The target is a cyanophage baseplate Pam3 plug gp18 domain-containing protein from Fibrobacter.

Target sequence: MLQIPISTGGGNHIAETVNVGGTGLAIRLLWNERDGHWFADFESSLGKNFGIRMIPESPLLKSSNRVLPEGDLVLLRNAASGTEQPGYSNLGTEWGLYYVDGKDAEMLHSYGVI

Starting nanobody, numbered sequentially along the chain: EVQLVESGGGVVQPGGSLRLSCAASGFAFSRALLYWYRQAAGIERELIASIDPKGDTEYVDSVKGRFTISRDNSENTMYLQMNSLRAEDTGLYYCAALTKDSRGLVYVYWGQGTLVTVSS

The predicted pose of the binder on its target:
């Protein structure tokens, strides 16, 4: 699994483009204060996955509209002292956005993580 | 405090062998998913091998048949046996662990890396 770097200085929205497994992936994150979650729009040459609520330890990409040729994106807790859920101030630090390839996603599923 | 400490890196000739170790402490090693990654200069870190608590392994195609991941739960140590080394295997090798605590919370831990140089 590969941690995707997320800029932590952008306030209530973050926009970046990263290369993931050879695929260019546009990522837009918006903090929804009313809902208390980050929401993501993912886009690549392969498709769009918009309006994704970023919840921990769950596959983020919709299976019917993949933006990557294989694998998925998952929020995982980096080794830290915190026990809080993903929130406004801890995305990109305590919580990392991870790319997991198809084999690693299968292992994580068998392990009961996703 | 959790620690992952890689060792066994060094300089070796093409066709040679090295055995990397990852000594772990501070978490339930026997229940962790364990990984080896490598990072060559100017390239993104790549997963090369993984091993689950049952001992089931996965490898990327570029190392299949040459590298063997293993775990010794009695010593809290993971290994990477690297045979038939090539110049393209040069890089910094990291271990990582993914584990659950008693509450079911998932944590990712990273080592600091050990350098492998394959040159004639």
């Amino acid at each position: 699994m590969l941690q995707i770097p997320i800029s932590t200085g952008g306030g209530n929205h973050i926009a970046e483009t990263v290369n993931v497994g050879g695929t260019g992936l546009a990522i837009r994150l918006l903090w929804n204060e009313r809902d208390g979650h980050w929401f993501a729009d993912f886009e690549s040459s392969l498709g769009k996955n918009f309006g994704i609520r970023m919840i921990p330890e769950s596959p983020l990409l919709k299976s019917s509209n993949r933006v990557l040729p294989e694998g998925d994106l998952v929020l995982l807790r980096n080794a830290a002292s915190g026990t809080e859920q993903p929130g406004y101030s801890n995305l990109g630090t305590e919580w990392g956005l991870y790319y997991v390839d198809g084999k690693d996603a299968e292992m994580l599923h068998s392990y009961g993580v996703i | 405090e959790v620690q992952l400490v890689e060792s066994g890196g060094g300089v070796v000739q093409p066709g040679g062998s090295l055995r990397l170790s990852c000594a772990a402490s501070g978490f339930a090693f026997s229940r962790a998913l364990l990984y080896w990654y490598r990072q060559a200069a100017g390239i993104e870190r790549e997963l090369i091998a993984s091993i689950d608590p049952k001992g089931d392994t996965e490898y990327v195609d570029s190392v299949k048949g040459r590298f063997t991941i293993s775990r010794d739960n009695s010593e809290n140590t993971m290994y990477l046996q690297m045979n038939s080394l090539r110049a393209e295997d040069t890089g910094l090798y990291y271990c990582a662990a993914l584990t659950k605590d008693s509450r079911g919370l998932v944590y990712v831990y990273w080592g600091q890396g050990t350098l492998v140089t394959v040159s004639s």

All structures and effects described here are computed from models of the binding interface, not measured.

## Mutant 1: L98Q

Leu98, in the binder's CDR3, lies against target Met1, Leu108 and Tyr111. L98Q scores far below the starting sequence and is discarded. The mutant cannot be placed reliably on the target, probably because a polar amide is costly to bury among these hydrophobic side chains.

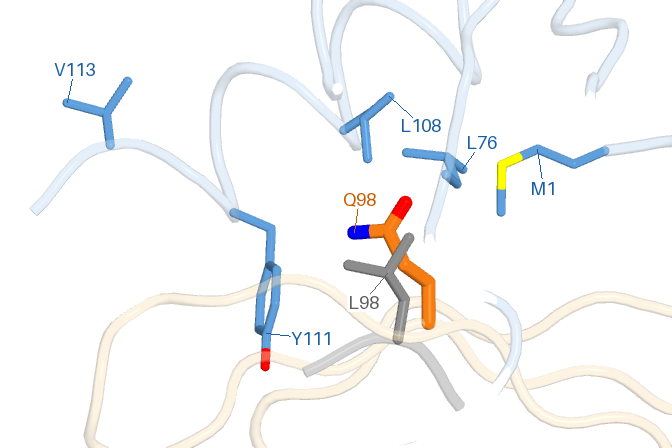
L98Q is shown with the old side chain in gray, the new one in orange, and target Met1, Leu76, Leu108, Tyr111 and Val113 in blue. Dashes in these pictures mark polar contacts in a single prediction; only those that persist from model to model count as bonds in the text.

## Mutant 2: F29V

F29V shrinks a CDR1 residue that has no consistent contact with the target. Predicted binding is improved, and this mutant becomes the parent sequence. Val29 also stays off the interface, while binder Tyr107 gains a hydrogen bond to the backbone of target Gly82. The effect may be indirect, as no contact at position 29 explains it.

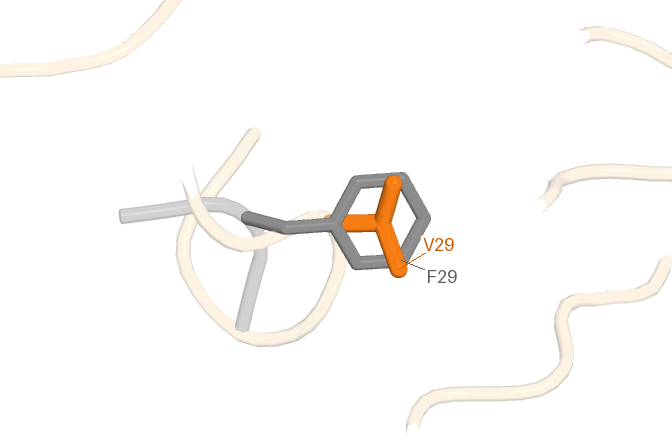
F29V is shown with no target residue near enough to draw.

## Mutant 3: D52V+V108M

Asp52 in CDR2 grazes target Met107. Val108 in CDR3 nestles against target Met1, Leu76 and Tyr98, and its backbone pairs with that of target Arg77 and Ala79. D52V+V108M reduces predicted binding and is dropped. Val52 makes no lasting contact, and Met108 keeps the backbone pairing but loses target Leu76. The longer methionine may fit this patch less well, although the two changes cannot be separated.

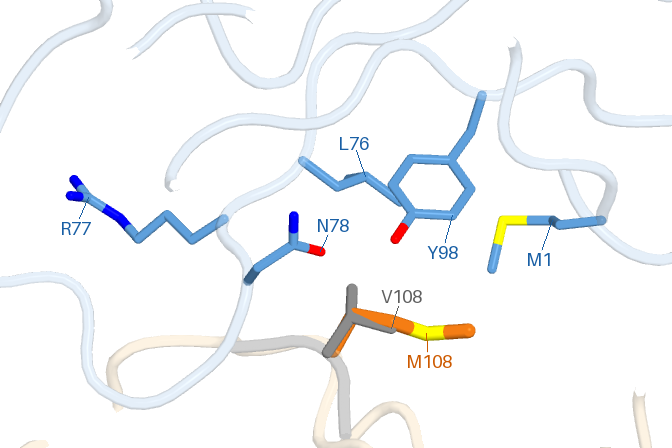
V108M is shown with target Met1, Leu76, Arg77, Asn78 and Tyr98.

## Mutant 4: V106E+Y107F

In CDR3, Val106 touches target Glu57 and Val113, while Tyr107 lies along target Arg77, Ala79 and Ala80 and hydrogen-bonds to the Gly82 backbone. V106E+Y107F is predicted to be very harmful and is rejected. No reliable complex emerges. The glutamate may be repelled by target Glu57, and phenylalanine lacks tyrosine's hydrogen-bonding hydroxyl, so either could contribute.

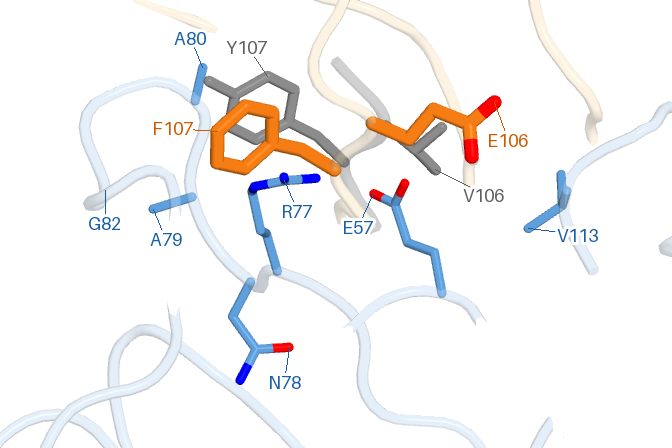
V106E+Y107F appears beside target Glu57, Arg77, Ala79, Ala80, Gly82 and Val113.

## Mutant 5: Y35K+V106H

Tyr35 in CDR1 contacts target Met1 and hydrogen-bonds to target Asp104; binder Val106 meets target Glu57 and Val113. With Y35K+V106H, predicted binding is essentially unchanged, so the parent sequence stays. Lys35 forms a salt bridge with target Asp104, and His106 hydrogen-bonds to target Glu57. These polar gains may be offset as binder Leu98 and Lys100 lose contact with target Tyr111.

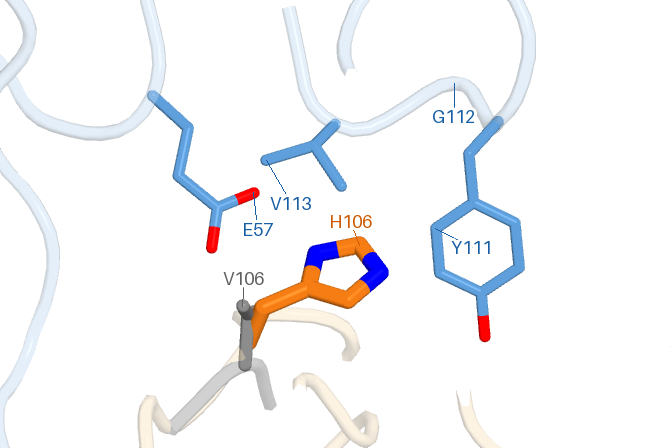
V106H is shown with target Glu57, Tyr111, Gly112 and Val113.

## Mutant 6: L98F+R103K

Binder Leu98 rests on target Met1 and Tyr111, whereas Arg103, also in CDR3, only brushes target Ser81 and Thr83. L98F+R103K scores far below the parent sequence and is not kept. Its position on the target is uncertain. Because R103K preserves the charge at a peripheral site, crowding by the rigid ring at binder position 98 is the likelier cause.

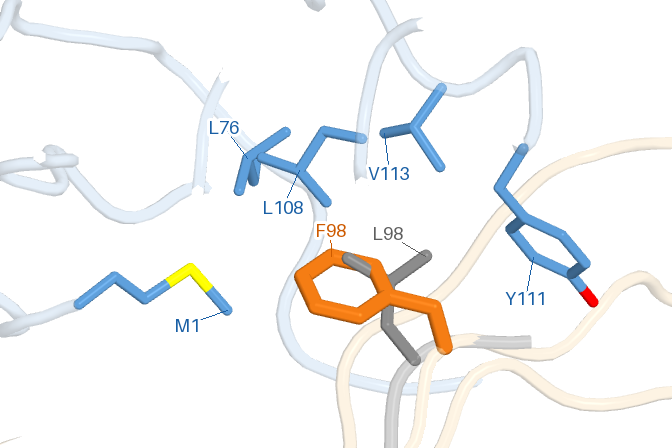
L98F sits among target Met1, Leu76, Leu108, Tyr111 and Val113.

## Mutant 7: Y35K+V108F

Y35K+V108F replaces the tyrosine that meets target Met1 and Asp104 and the valine seated against target Met1, Leu76 and Tyr98. The pair is predicted to be harmless but is not adopted. The nanobody settles differently, with Lys35 forming a salt bridge to target Asp104 and binder Asp52 one to target Lys103. These may compensate for Phe108 losing target Leu76 and the backbone bond to target Ala79.

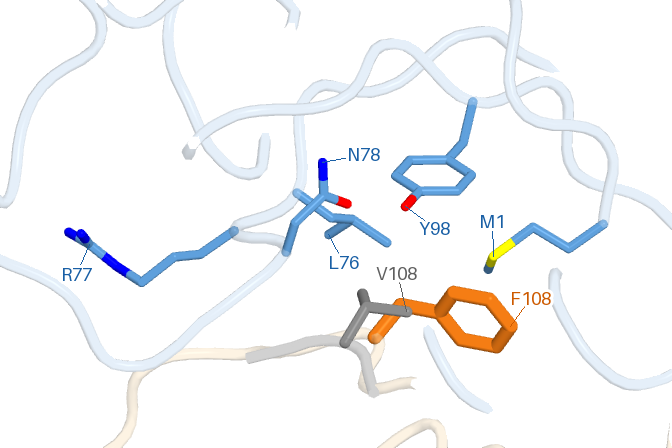
V108F is drawn with target Met1, Leu76, Arg77, Asn78 and Tyr98.

## Mutant 8: L105P

Leu105 in CDR3 leans on target Thr83. L105P reduces predicted binding and is set aside. Pro105 gives up that contact and only skims target Glu57. Proline also restricts the backbone, which may strain the neighboring stretch of CDR3 that runs along the target.

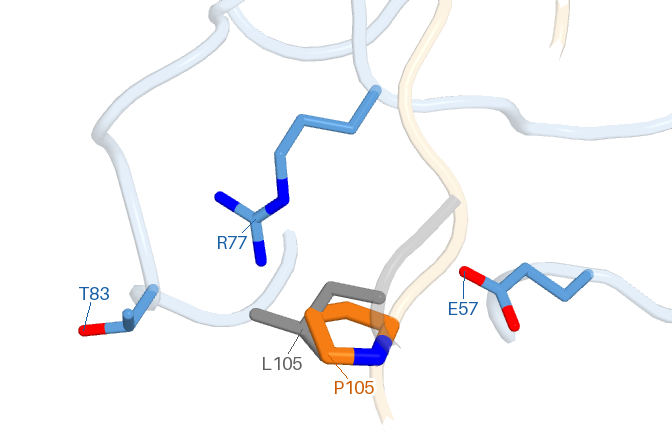
L105P is shown with target Glu57, Arg77 and Thr83.

## Mutant 9: D52R+L98Y

Binder Asp52 lightly touches target Met107, and binder Leu98 contacts target Met1 and Tyr111. D52R+L98Y scores below the parent sequence, which is retained. Arg52 forms salt bridges with target Asp101 and Asp104 but approaches the positive charge of target Lys103. The new tyrosine reaches target Met1, Leu76, Leu108 and Tyr111, while binder Leu33, Ser50 and Leu105 lose contacts. Its bulk or the charge repulsion may outweigh the added interactions.

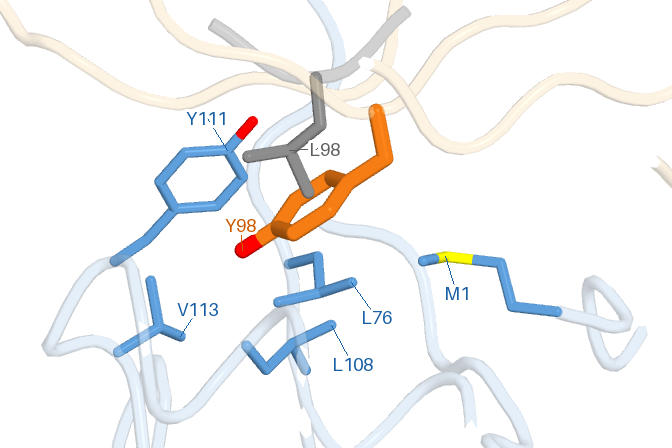
L98Y appears with target Met1, Leu76, Leu108, Tyr111 and Val113.

## Mutant 10: Y109D

Tyr109, at the end of CDR3, touches target Ala79. Y109D leaves predicted binding about the same and is not carried forward. Asp109 has no persistent partner, but binder Val2 now meets target Ala80, and binder Leu98 adds target Leu76 and Leu108. Although other CDR3 contacts lapse, the ring at position 109 appears dispensable.

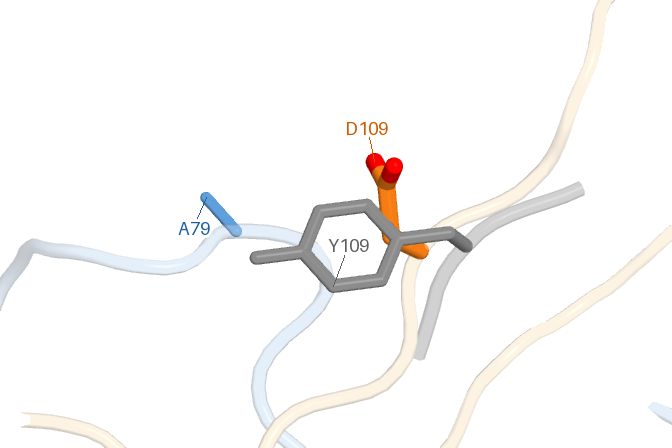
Y109D is shown next to target Ala79.

## Mutant 11: V29F+L33Y

V29F+L33Y restores phenylalanine at a non-contacting site and enlarges CDR1 Leu33, which lies on target helix residues Met107, Leu108 and Tyr111. The combination is predicted to be harmful and is dropped. Phe29 remains off the interface, and Tyr33 keeps target Met107 and Tyr111 but loses Leu108. Undoing the helpful F29V could account for the decline, so the tyrosine's own effect is unclear.

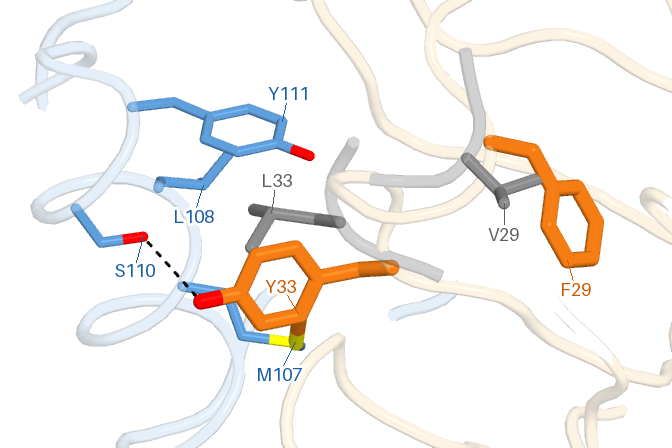
V29F+L33Y is drawn with target Met107, Leu108, Ser110 and Tyr111.

## Mutant 12: A32M+Y35N

In CDR1, Ala32 has a marginal contact with target Tyr111, and Tyr35 engages target Met1 and Asp104. A32M+Y35N scores level with the parent sequence and does not replace it. Met32 stays marginal, and the short Asn35 only grazes target Met107. Binder framework Tyr37 now hydrogen-bonds to target Asp104, possibly standing in for the lost tyrosine.

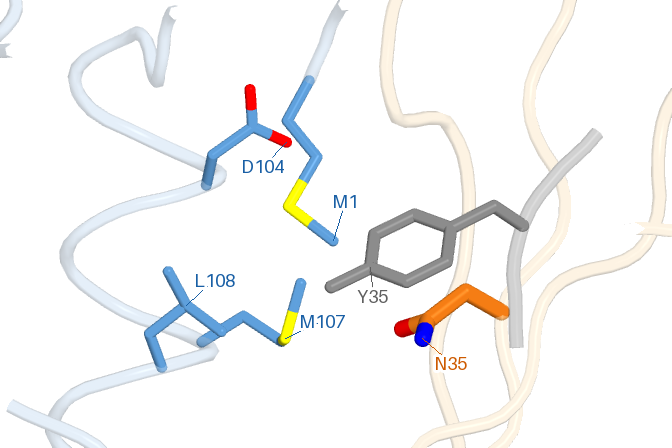
Y35N is shown with target Met1, Asp104, Met107 and Leu108.

## Mutant 13: S50T+R103K

Ser50 in CDR2 contacts target Met107, and binder Arg103 sits at the fringe by target Ser81 and Thr83. Predicted binding is unchanged by S50T+R103K, and neither change is kept. Thr50 preserves the serine's contact, while the new lysine makes no stable one. Tolerance of R103K here supports L98F as the damaging change in mutant 6.

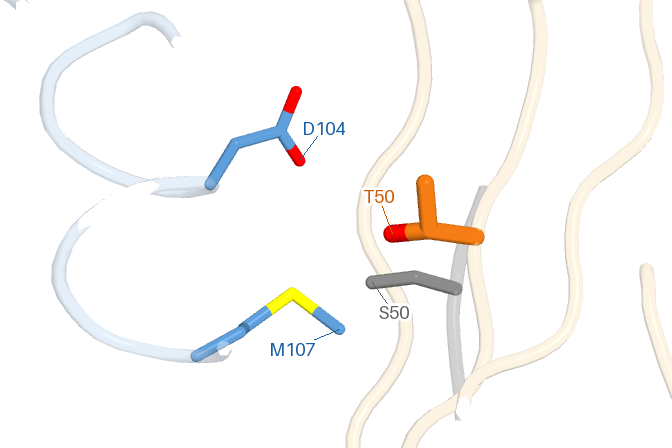
S50T appears beside target Asp104 and Met107.

## Mutant 14: Y109M

Y109M puts a flexible side chain in place of the binder ring that rests on target Ala79. It is predicted to be harmless, and the parent sequence stands. Met109 just reaches target Asn78, and binder Asp101 gains a salt bridge with target Arg77, while binder Tyr35 and Tyr107 lose hydrogen bonds. As with aspartate, the identity of residue 109 seems to matter little.

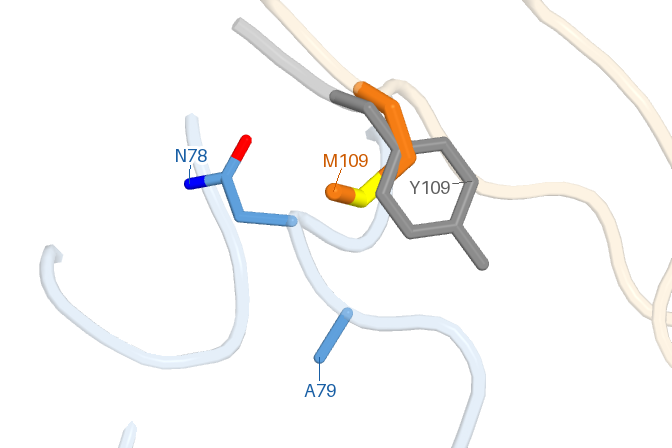
Y109M is shown with target Asn78 and Ala79.

## Mutant 15: L98Y+R103N

L98Y+R103N alters the leucine against target Met1 and Tyr111 and the arginine near target Ser81 and Thr83. Predicted binding is sharply reduced, and the mutant is rejected. No dependable binding arrangement is found. Every mutant so far that replaces binder Leu98 scores lower, suggesting that this site suits an aliphatic side chain better than an amide or an aromatic ring.

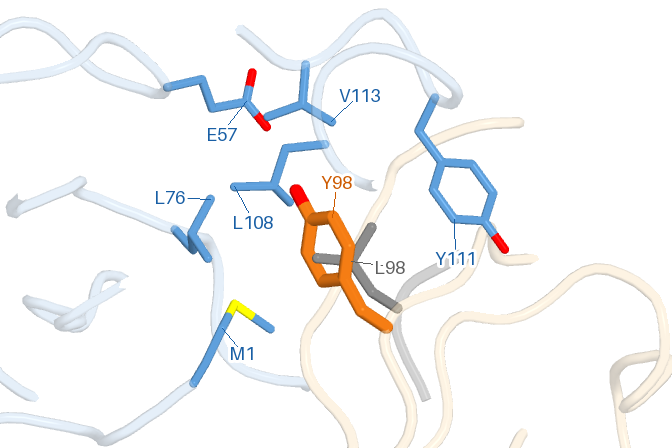
L98Y is drawn with target Met1, Glu57, Leu76, Leu108, Tyr111 and Val113.

## Mutant 16: Y35W+L105R

Binder Tyr35 touches target Met1 and bonds to target Asp104, and binder Leu105 contacts target Thr83. Y35W+L105R scores above the parent sequence and replaces it. Trp35 keeps the tyrosine's interactions and extends to target Met107. Arg105 only brushes target Arg77, which gains a hydrogen bond with the backbone of binder Val106. The broader indole may cover the helix better, though neither change is tested alone.

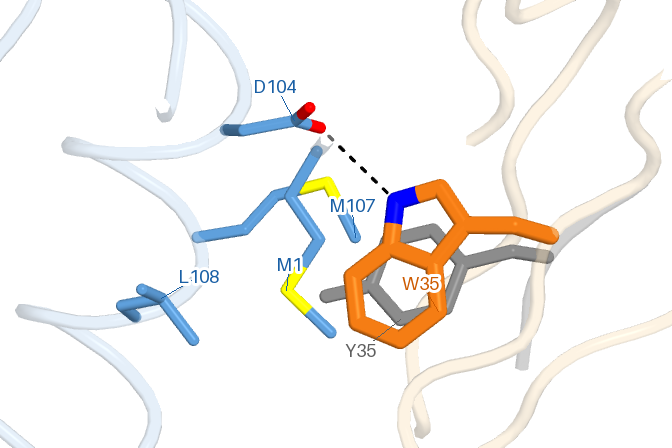
Y35W is shown with target Met1, Asp104, Met107 and Leu108.

## Mutant 17: Y59F+R105L

Tyr59 in CDR2 has no regular target partner in the parent sequence, and binder Arg105 skims target Arg77. Y59F+R105L is predicted to be helpful, and both changes are carried forward. Phe59 stays out of contact, Leu105 regains target Thr83, and binder Thr99 hydrogen-bonds to target Tyr111. Restoring the leucine's packing and removing a positive charge near target Arg77 are plausible reasons, but an indirect role for Phe59 remains possible.

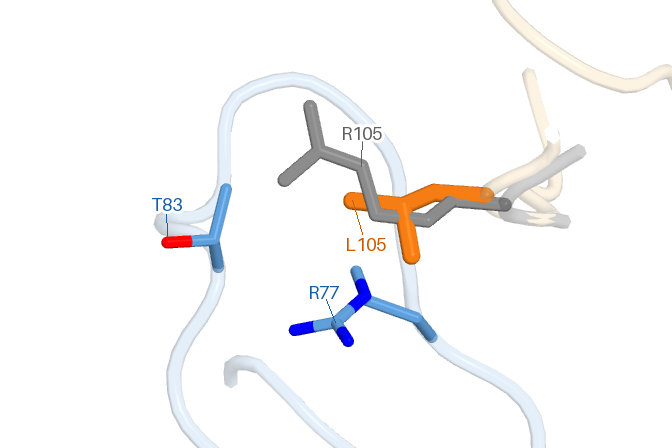
R105L appears with target Arg77 and Thr83.

## Mutant 18: V108Q

Binder Val108 fits against target Met1, Leu76 and Tyr98, with backbone bonds to target Arg77 and Ala79. V108Q greatly reduces predicted binding and is discarded. The nanobody moves, and Gln108 holds only target Met1, hydrogen-bonding to its backbone. A longer, polar side chain probably cannot occupy the hydrophobic patch while keeping the two backbones paired.

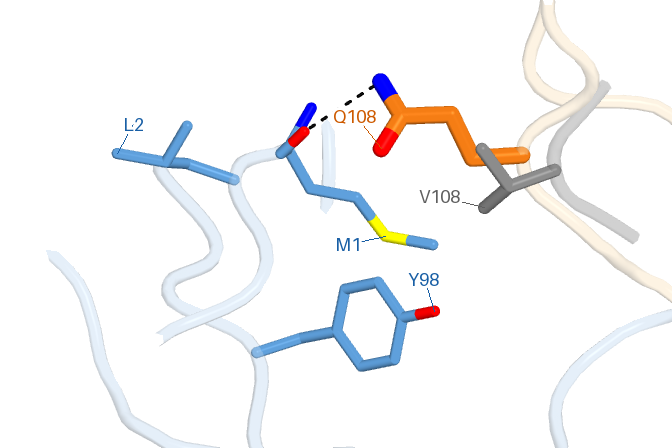
V108Q is shown with target Met1, Leu2 and Tyr98, with the previous binder superimposed on the new placement.

## Mutant 19: L33R+W35Y

Binder Leu33 lies on target Met107, Leu108 and Tyr111, and binder Trp35 contacts target Met1, Asp104 and Met107. L33R+W35Y improves predicted binding and is adopted. Arg33 stretches along target Lys103 and Met107 and forms a salt bridge with Asp104, to which the restored Tyr35 also hydrogen-bonds. Arginine may suit this helix by combining a nonpolar stem with a charged tip, and the smaller ring may give it room, but the contributions are not separated.

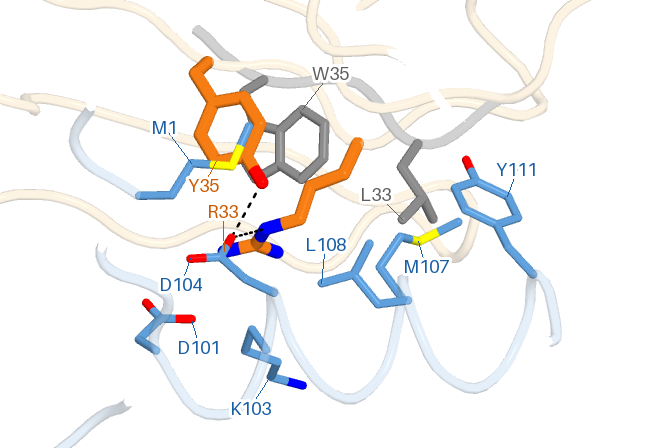
L33R+W35Y is drawn with target Met1, Asp101, Lys103, Asp104, Met107, Leu108 and Tyr111.

## Final design and what the predictions favor

Mutant 19 is the best design overall. It scores far above the starting nanobody and has a confidently predicted interface. Because positions 35 and 105 return to their original residues, its net changes are F29V+L33R+Y59F.

Final sequence: EVQLVESGGGVVQPGGSLRLSCAASGFAVSRARLYWYRQAAGIERELIASIDPKGDTEFVDSVKGRFTISRDNSENTMYLQMNSLRAEDTGLYYCAALTKDSRGLVYVYWGQGTLVTVSS

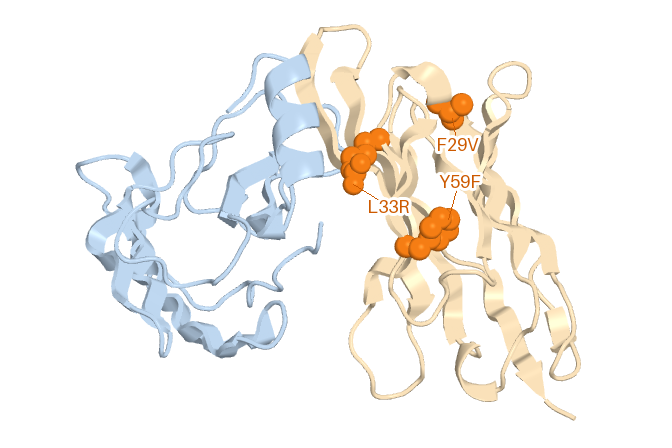
The final complex has the target in pale blue, the binder in pale orange and the F29V+L33R+Y59F side chains as orange spheres.

The predictions favor aliphatic residues around target Met1: leucine at binder position 98, facing the target helix, and valine at 108, against target Leu76 and Tyr98 with its backbone bonded to target Arg77. Binder framework Tyr37 and Trp110 add hydrogen bonds to the target's Met1 backbone and Tyr98, respectively. Along CDR3, Leu105, Val106 and Tyr107 cover target Thr83, Val113 and the segment from Arg77 to Gly82, while binder Arg31 and Lys100 hold target Tyr111.

At target Asp104, the favored combination is a positive Arg33 beside a hydrogen-bonding Tyr35 on the binder, with binder Asp56 pairing with target Lys103 nearby. Binder position 35 accepts several hydrogen-bond donors in combination with other changes, and position 109 is also permissive. Away from the interface, valine is preferred to phenylalanine at 29.

The predictions argue against glutamine at binder positions 98 or 108 and proline at 105. On the weaker evidence of paired changes, they also disfavor aromatic rings at 98, methionine at 108, and an acid at 106 combined with loss of the Tyr107 hydroxyl.